# Designing a minibinder against UPF0751 protein pXO1-84

The target is UPF0751 protein pXO1-84/BXA0114/GBAA_pXO1_0114 from Bacillaceae.

Target sequence, possibly a single domain: MSTILVLGGSNGRTLEKLAKKRDCQVIFHDGKNHGGVKKTFRSVIKKCDVIVIQKGACGHVSIDVAKEYAKKYDVPLLFNQGFGGTGALEMGLKHLKAA

Starting binder: NENVDEAEEEIVLLLLDLADRIREFAKKHPKKEIKKFFKKEKKKIKKKRKKIYKKYEVSAKDLDLDISVYDDDGGKLRFRMKVGSISIFFRINQ

Predicted starting complex, target first:
């Protein structure tokens, strides 16, 4: 089972609904720095197969930390430009199939 | 804020481990037994959460926890696990 981390956006409920239609594990974080993200991102990114960042809806600090750990653990990190939760999941799944 | 991040990470690791163990357990057991396993493990995580919150001096207001299972259409089980800013969603196909 593939694990997709989606960073950014305002509504985990959309991702939850989409995940029930897909055979993948979805991890969501809204991309806001609510008192530190470094250690939690480390643990989550280490366990995921791909990261999709919702561009324009993810804080700059969170993006920088995600890039650091994605590089460290050799996890693909992608930017989604405007398809919301559906677009983010499709981008992640497409990337994993092409690998 | 460092204390909240530390507590969140410890709980996230417990949730990710639980997700893996649910998937492995589901390979060998029917839906009723999976729900029973989940209910028992949820209690253990809530007990560990109390120790973690005490260790890092945080509260449920600082770091909320939701661990839920739902029956989906077609008799499949769907899981939602949330701690702080992290949400984890997956389903079991049986």
């Amino acid at each position: 089972m593939s694990t997709i981390l989606v960073l950014g956006g305002s509504n985990g409920r959309t991702l939850e609904k989409l995940a029930k239609k897909r055979d993948c594990q979805v991890i969501f974080h809204d991309g806001k720095n609510h008192g530190g993200v470094k250690k939690t991102f480390r643990s989550v990114i280490k366990k995921c197969d791909v990261i999709v960042i919702q561009k324009g809806a993810c804080g700059h600090v969170s993006i920088d930390v995600a890039k650091e750990y994605a590089k460290k653990y050799d996890v693909p990190l992608l930017f989604n430009q405007g398809f919301g939760g559906t677009g983010a999941l499709e981008m992640g799944l497409k990337h994993l199939k092409a690998a | 804020n460092e204390n909240v991040d530390e507590a969140e990470e410890e709980i996230v690791l417990l949730l990710l481990d639980l997700a893996d163990r649910i998937r492995e357990f589901a390979k060998k057991h029917p839906k009723k037994e999976i729900k029973k396993f989940f209910k028992k493990e949820k209690k253990k995580i809530k007990k560990k959460r109390k120790k973690i919150y005490k260790k890092y001096e945080v509260s449920a207001k600082d770091l909320d926890l939701d661990i839920s299972v739902y029956d989906d259409d077609g008799g499949k089980l769907r899981f939602r696990m949330k701690v702080g800013s992290i949400s984890i969603f997956f389903r079991i196909n049986q």

All structures and binding effects here are computed rather than measured, so they may be mistaken.

## 1. F89H

The binder's Phe89, in strand 3, rests against target Leu15, Glu16 and Val26. Can histidine stand in for it?

The mutation is predicted to impair binding, so the starting design remains the template, the best design so far, on which each mutant is built. His89 keeps a backbone hydrogen bond to target Val26 but loses the packing, probably because its smaller, polar ring suits this largely nonpolar patch poorly.

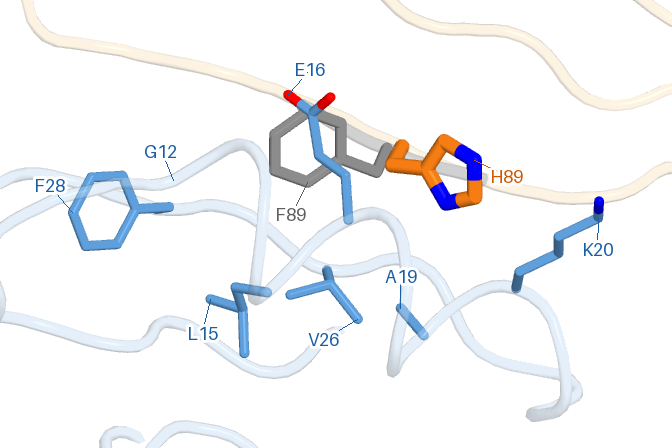
F89H beside target Leu15, Glu16 and Val26, with the old side chain gray, the new one orange and target residues blue. These views use one predicted model apiece and draw its polar contacts as dashes; only those that persist from model to model count as bonds in the text.

## 2. D5S

Binder Asp5, in helix 1, touches target Gly36 and hydrogen-bonds to Thr40. What does serine do here?

Predicted binding hardly changes, and the template stays. Ser5 only grazes the target, suggesting that the aspartate's contacts contribute little.

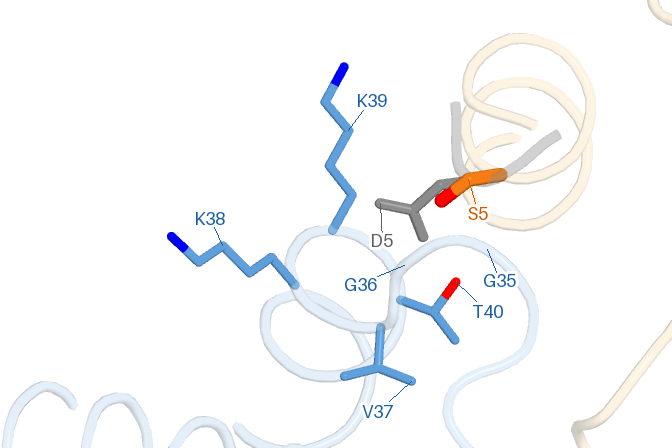
D5S near target Gly35, Gly36, Lys39 and Thr40.

## 3. R23L

Further along helix 1, Arg23 lies against target Met1 and hydrogen-bonds to Gln25. How does leucine compare?

It is expected to hurt binding badly and is dropped. Leu23 still meets Met1 but cannot bond to Gln25. That polar link may matter more than the hydrogen bonds gained elsewhere.

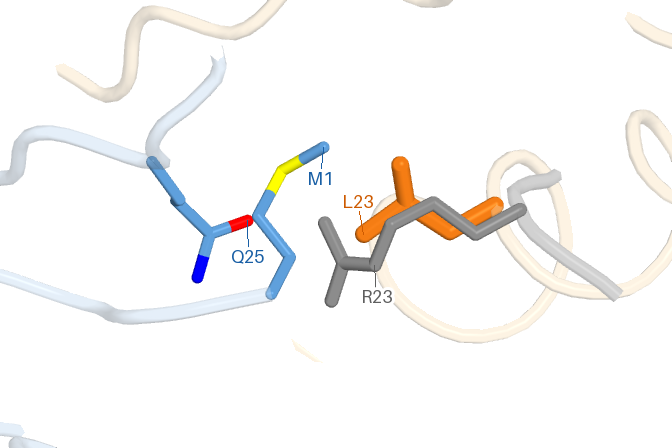
R23L with target Met1 and Gln25.

## 4. F90I

Phe90, in binder strand 3, sits against target Gln25. What if it becomes isoleucine?

This is predicted to impair binding, so Phe90 stays. Ile90 still touches Gln25, and the scattered gains and losses elsewhere offer no clear explanation.

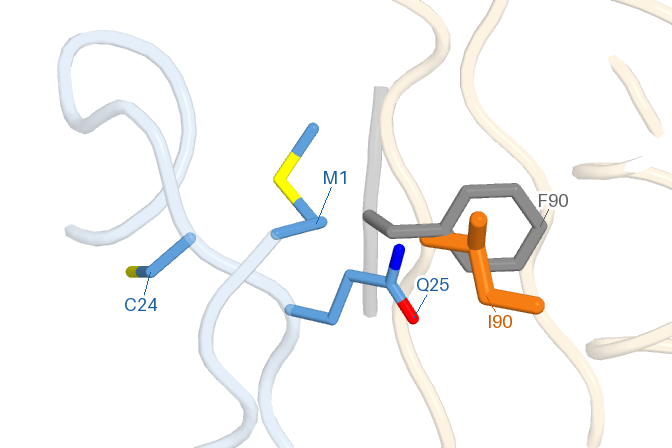
F90I near target Met1, Cys24 and Gln25.

## 5. S87D

In binder strand 3, Ser87 lies against target Phe28 and pairs with its backbone. What does aspartate do there?

The mutation is expected to hurt severely and is discarded. The binder can no longer be placed reliably on the target, perhaps because a charge is costly to bury beside the aromatic ring.

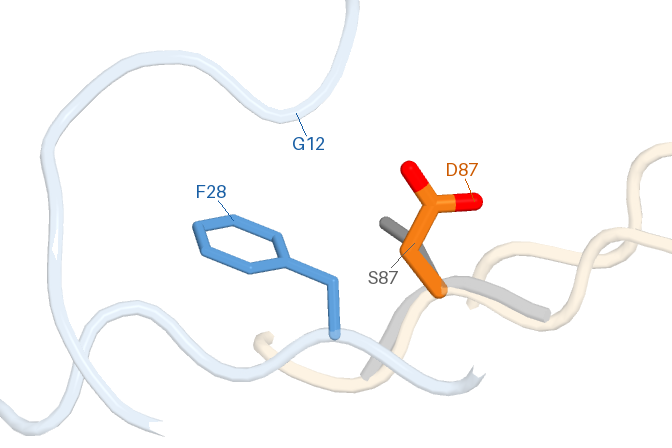
S87D laid onto the template's pose, with target Gly12 and Phe28.

## 6. E9H

Binder Glu9, in helix 1, touches target Lys39, forms a salt bridge with Arg42 and hydrogen-bonds to Ser43. How does histidine fare?

It is predicted to improve binding, and this mutant becomes the template. His9 gives up the salt bridge but keeps the Ser43 bond, meets Thr40 and bonds to the backbone of Lys39. Binder Leu16 also gains contact with target Ser43 and Val44, suggesting a closer fit between the helices.

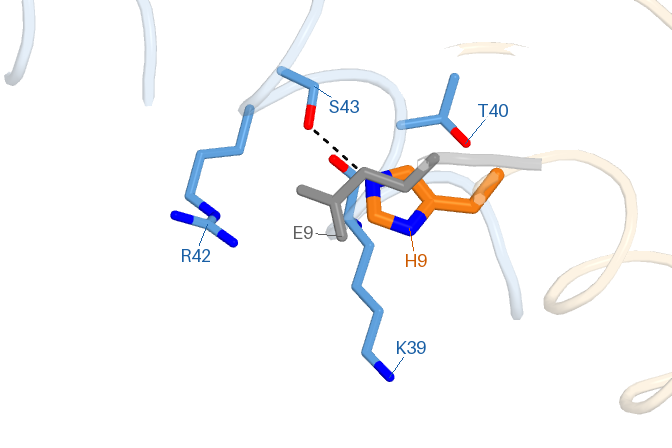
E9H among target Lys39, Thr40, Arg42 and Ser43.

## 7. R23K and I86L

Binder Arg23 contacts target Met1 and Gln25, while Ile86 in strand 3 touches target Ile27, His29 and Thr40. What happens with lysine and leucine in their places?

The pair is expected to help, and both mutations enter the template. Lys23 preserves the Gln25 hydrogen bond, Leu86 lets go of Thr40, and binder Ser85 gains hydrogen bonds to target Asp30. Longer backbone pairing may explain the gain, though neither mutation can be credited alone.

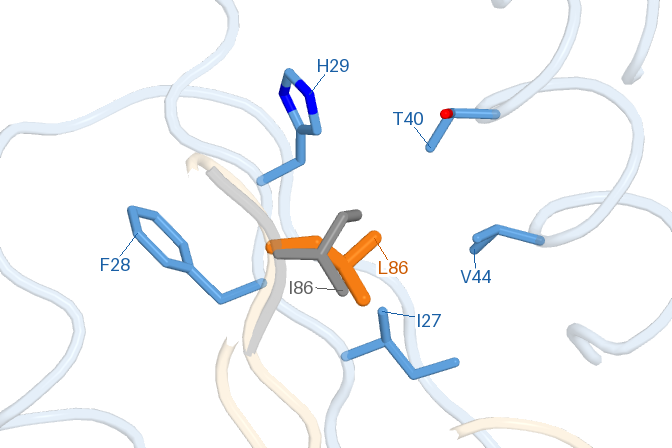
I86L near target Ile27, His29 and Thr40.

## 8. E57D

Glu57 lies in a binder loop with no lasting target contact. Does shortening it matter?

Binding is predicted to stay about the same, and the template is kept. Asp57 retains the charge and likewise sits away from the interface.

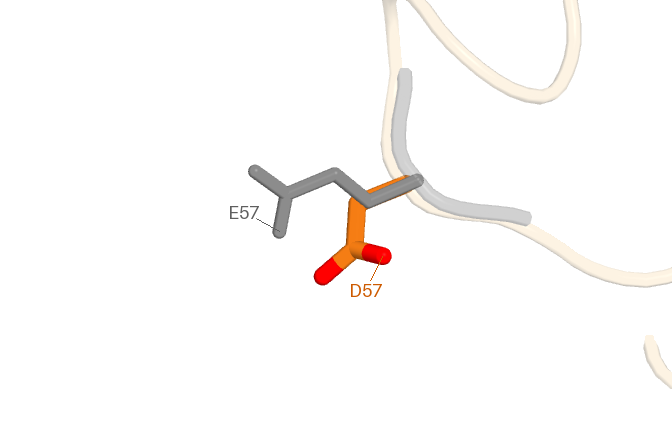
E57D, with no target residue close enough to draw.

## 9. I88E

Ile88, in binder strand 3, rests on target Gln25 and Ile27. What follows from a change to glutamate?

It is predicted to impair binding greatly, so Ile88 stays. No reliable bound arrangement emerges, plausibly because a charge replaces a hydrophobic contact where the strands meet.

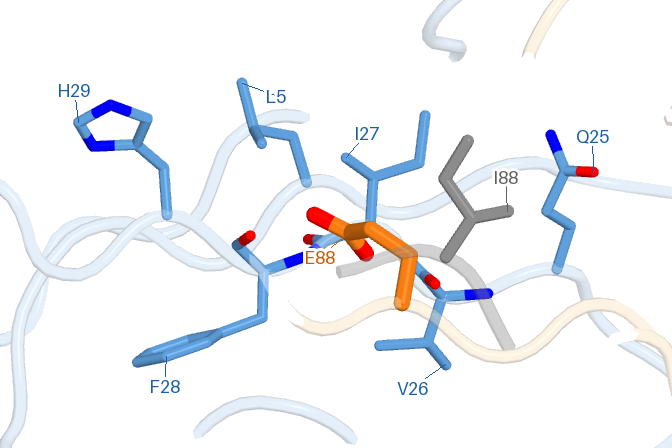
I88E laid onto the template's pose, near target Gln25 and Ile27.

## 10. S85I and F89V

Ser85, in a binder loop, touches target His29 and hydrogen-bonds to Asp30, while binder Phe89 covers target Gly12, Leu15, Glu16 and Val26. How do isoleucine and valine fare?

Together they are expected to hurt, and neither is kept. Ile85 touches Asp30 without bonding to it, and Val89 keeps its backbone bond but packs only against Glu16. Either loss could be responsible.

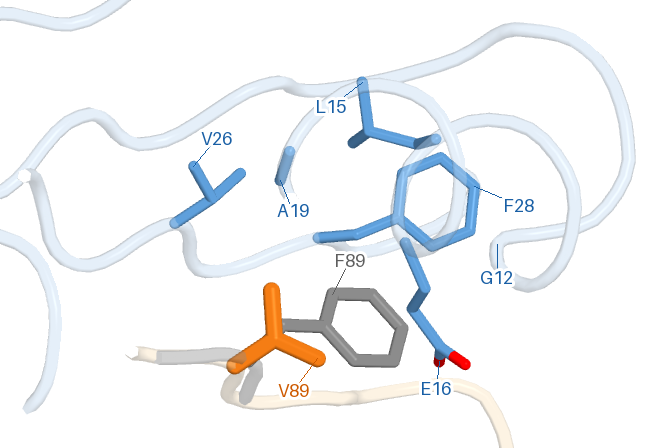
F89V with target Gly12, Leu15, Glu16 and Val26.

## 11. K23Y and S87V

Binder Lys23 bonds to target Gln25, and binder Ser87 lies against target Phe28. What do tyrosine and valine bring?

The combination is predicted to impair binding and is set aside. Tyr23 touches target Met1 but lacks the Gln25 bond, while Val87 keeps only the backbone link to Phe28. The missing Gln25 bond echoes R23L, but the two effects cannot be separated.

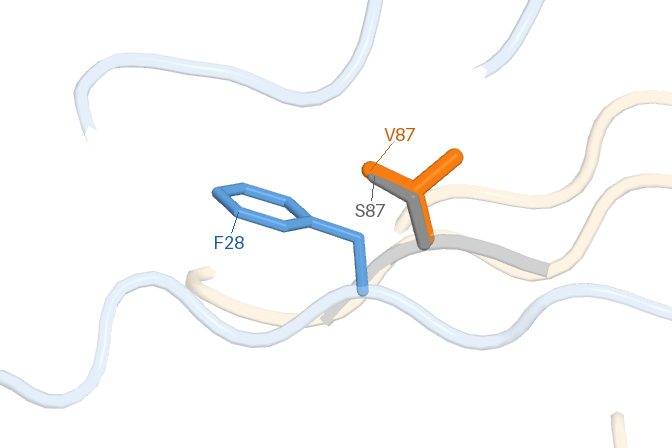
S87V beside target Phe28.

## 12. E6I

Glu6, in binder helix 1, forms a salt bridge with target Lys39. What if isoleucine replaces it?

Little change in binding is expected, and Glu6 stays. Ile6 makes no lasting contact, so the bridge seems dispensable, as is common for charges exposed to water.

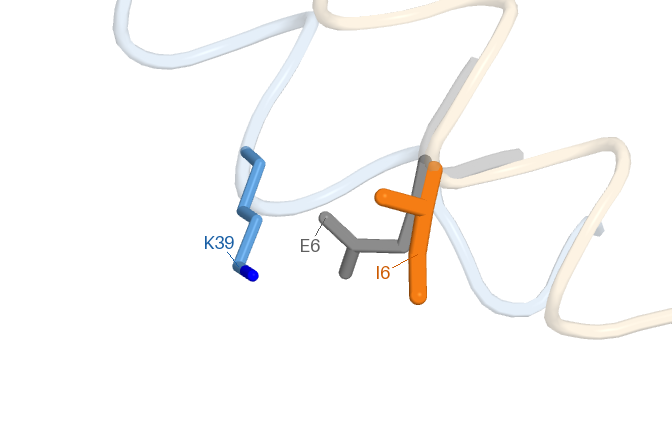
E6I near target Lys39.

## 13. R78F

Arg78, in binder strand 2, forms a salt bridge with target Glu16 and lies against Lys20. How does phenylalanine compare?

This mutation is expected to help and joins the template. Phe78 spreads across Glu16, Ala19 and Lys20 on the target helix. The ring probably suits their nonpolar portions, and it removes a positive charge from beside Lys20.

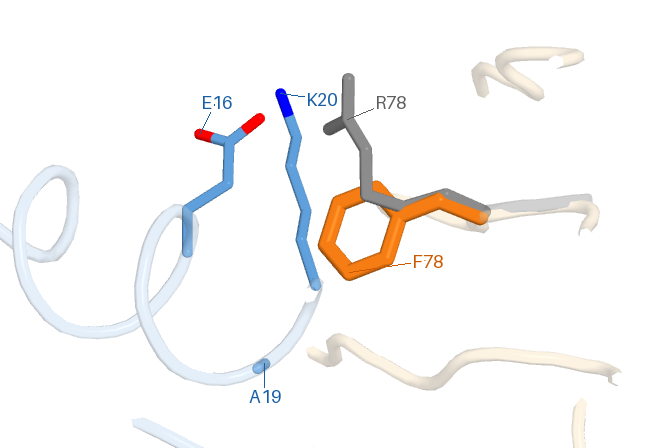
R78F with target Glu16, Ala19 and Lys20.

## 14. D5N

Binder Asp5 now touches target His34 and Gly36, bonding to the latter's backbone. Does a neutral asparagine make a difference?

Predicted binding is much the same, and the template stands. Asn5 keeps only the packing against Gly36, again suggesting that the aspartate is optional.

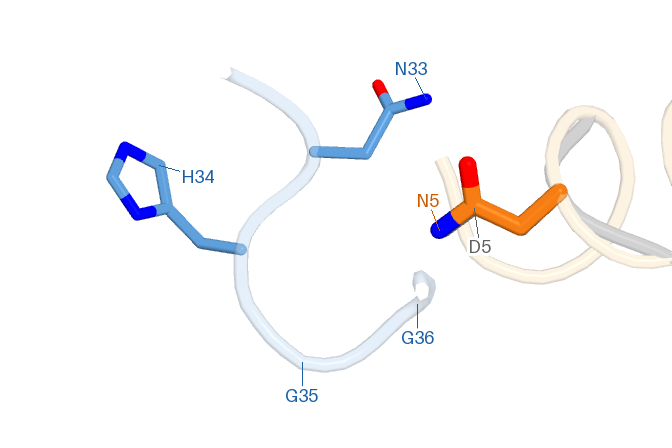
D5N near target His34 and Gly36.

## 15. S85P

Binder Ser85 touches target His29 and bonds to Asp30 through both backbone and side-chain atoms. What does proline do?

It is expected neither to help nor to hurt, so Ser85 stays. Pro85 retains the His29 contact and the backbone pairing, which suggests that the other bond to Asp30 adds little.

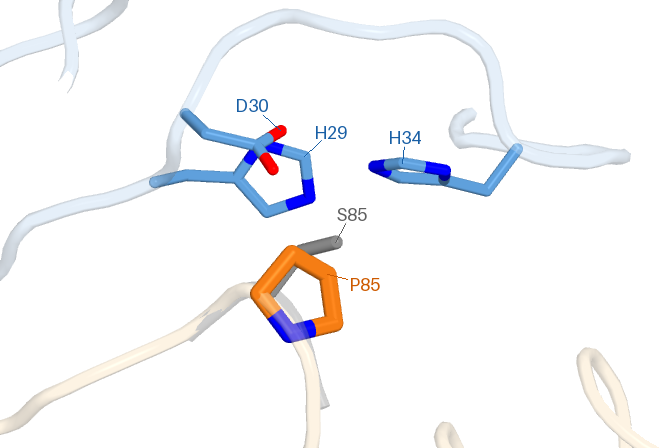
S85P beside target His29 and Asp30.

## 16. D5H and I88N

Binder Asp5 meets target His34 and Gly36, and binder Ile88 rests on target Gln25 and Ile27. What if they become histidine and asparagine?

The pair is predicted to impair binding and is not kept. His5 lies along the target's His34 to Gly36 loop, and Asn88 bonds to Gln25 while touching Ile27, but binder Phe78 loses target Glu16 and Ala19. Given I88E, polarity at position 88 is a plausible cause, though it is not isolated here.

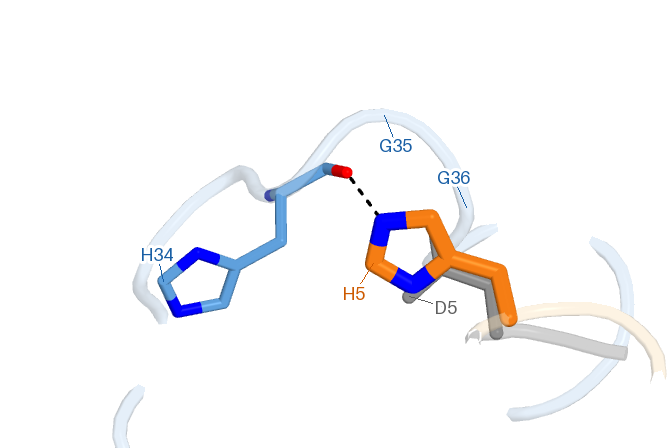
D5H with target His34, Gly35 and Gly36.

## 17. N1Q

Asn1, at the binder's tip, only brushes target His34. Does the longer glutamine change anything?

No real shift in binding is predicted, and Asn1 stays. Gln1 settles against His34, but a contact at a chain end may be too mobile to count for much.

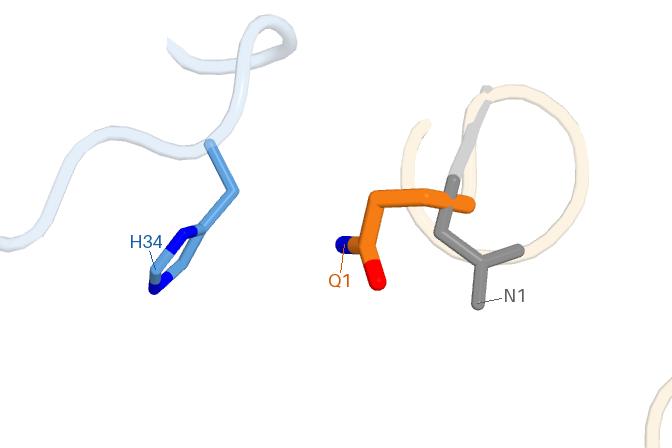
N1Q near target His34.

## 18. F89T

Binder Phe89 now covers target Leu15, Glu16, Ala19 and Val26. How does threonine fare?

The mutation is expected to hurt, and Phe89 remains. Thr89 adds a hydrogen bond to the Val26 backbone but loses the packing. As with histidine and valine, the side chain is probably too small for the patch.

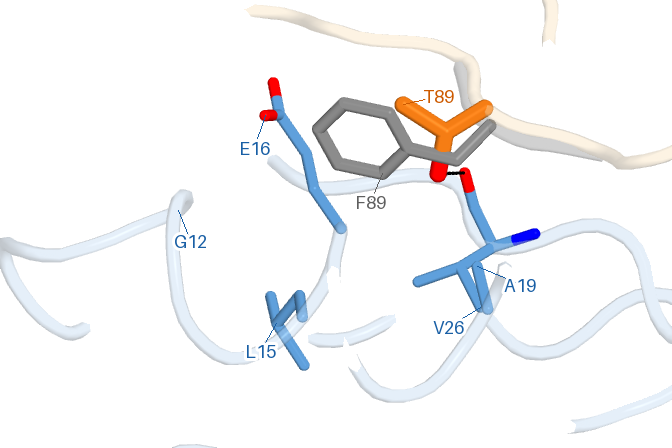
F89T among target Leu15, Glu16, Ala19 and Val26.

## 19. R91K

Arg91, in binder strand 3, runs along target Lys20, Lys21 and Arg22 and forms a salt bridge with Asp23. What happens with lysine?

Binding is predicted to hold level, and the template is unchanged. Lys91 retains only a hydrogen bond to the Lys20 backbone, so the arginine's other contacts appear to matter little.

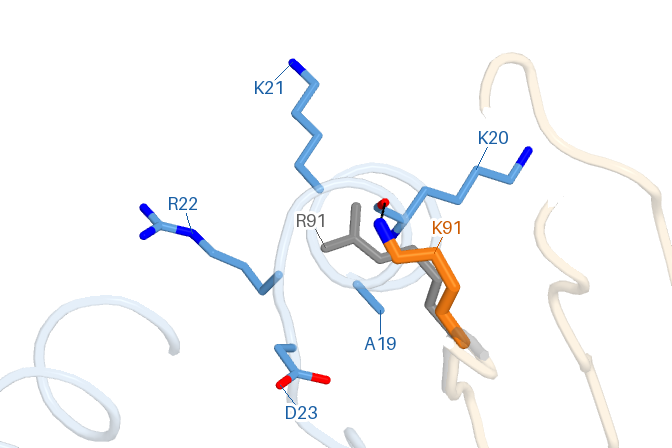
R91K near target Lys20, Lys21, Arg22 and Asp23.

## Which design comes out ahead?

The template from mutant 13, carrying E9H, R23K, R78F and I86L, is predicted to bind far better than the starting design.

Final binder: NENVDEAEHEIVLLLLDLADRIKEFAKKHPKKEIKKFFKKEKKKIKKKRKKIYKKYEVSAKDLDLDISVYDDDGGKLFFRMKVGSLSIFFRINQ

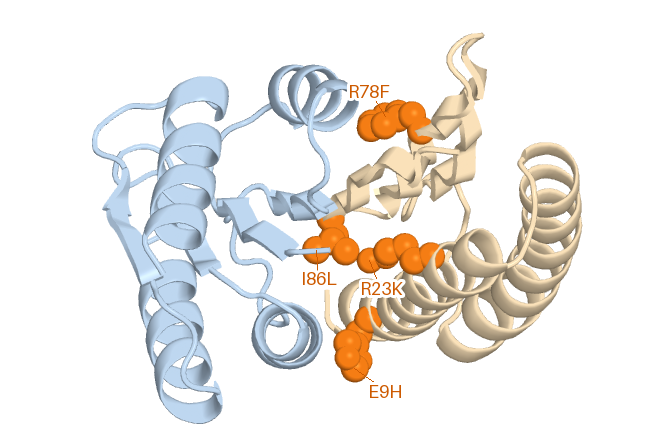
The final complex, with the target pale blue, the binder pale orange and side chains that differ from the start as orange spheres.

## What does this target want from a binder?

The predictions favor a binder strand and adjoining loop that pair with the target backbone at Val26, Phe28 and Asp30. Along that strand, they favor a small, uncharged serine at 87, a hydrophobic residue at 88, and phenylalanine at 89 and 90. Leucine at 86 fits too, although its gain is shared with R23K. On the neighboring binder strand, an aromatic ring at 78 is preferred to arginine against target Glu16, Ala19 and Lys20.

In binder helix 1, the predictions favor histidine at 9, against target Lys39, Thr40 and Ser43, and a long hydrogen-bond donor at 23, lysine or arginine, to reach target Gln25. Binder positions 1, 5, 6, 57, 85 and 91 tolerate the single mutations tried, and the salt bridges from 6, 9, 78 and 91 appear expendable.

The changes to avoid most, by these predictions, are acidic residues at binder positions 87 and 88 and a side chain at 23 that cannot bond to target Gln25, followed by smaller replacements for binder Phe89 and Phe90.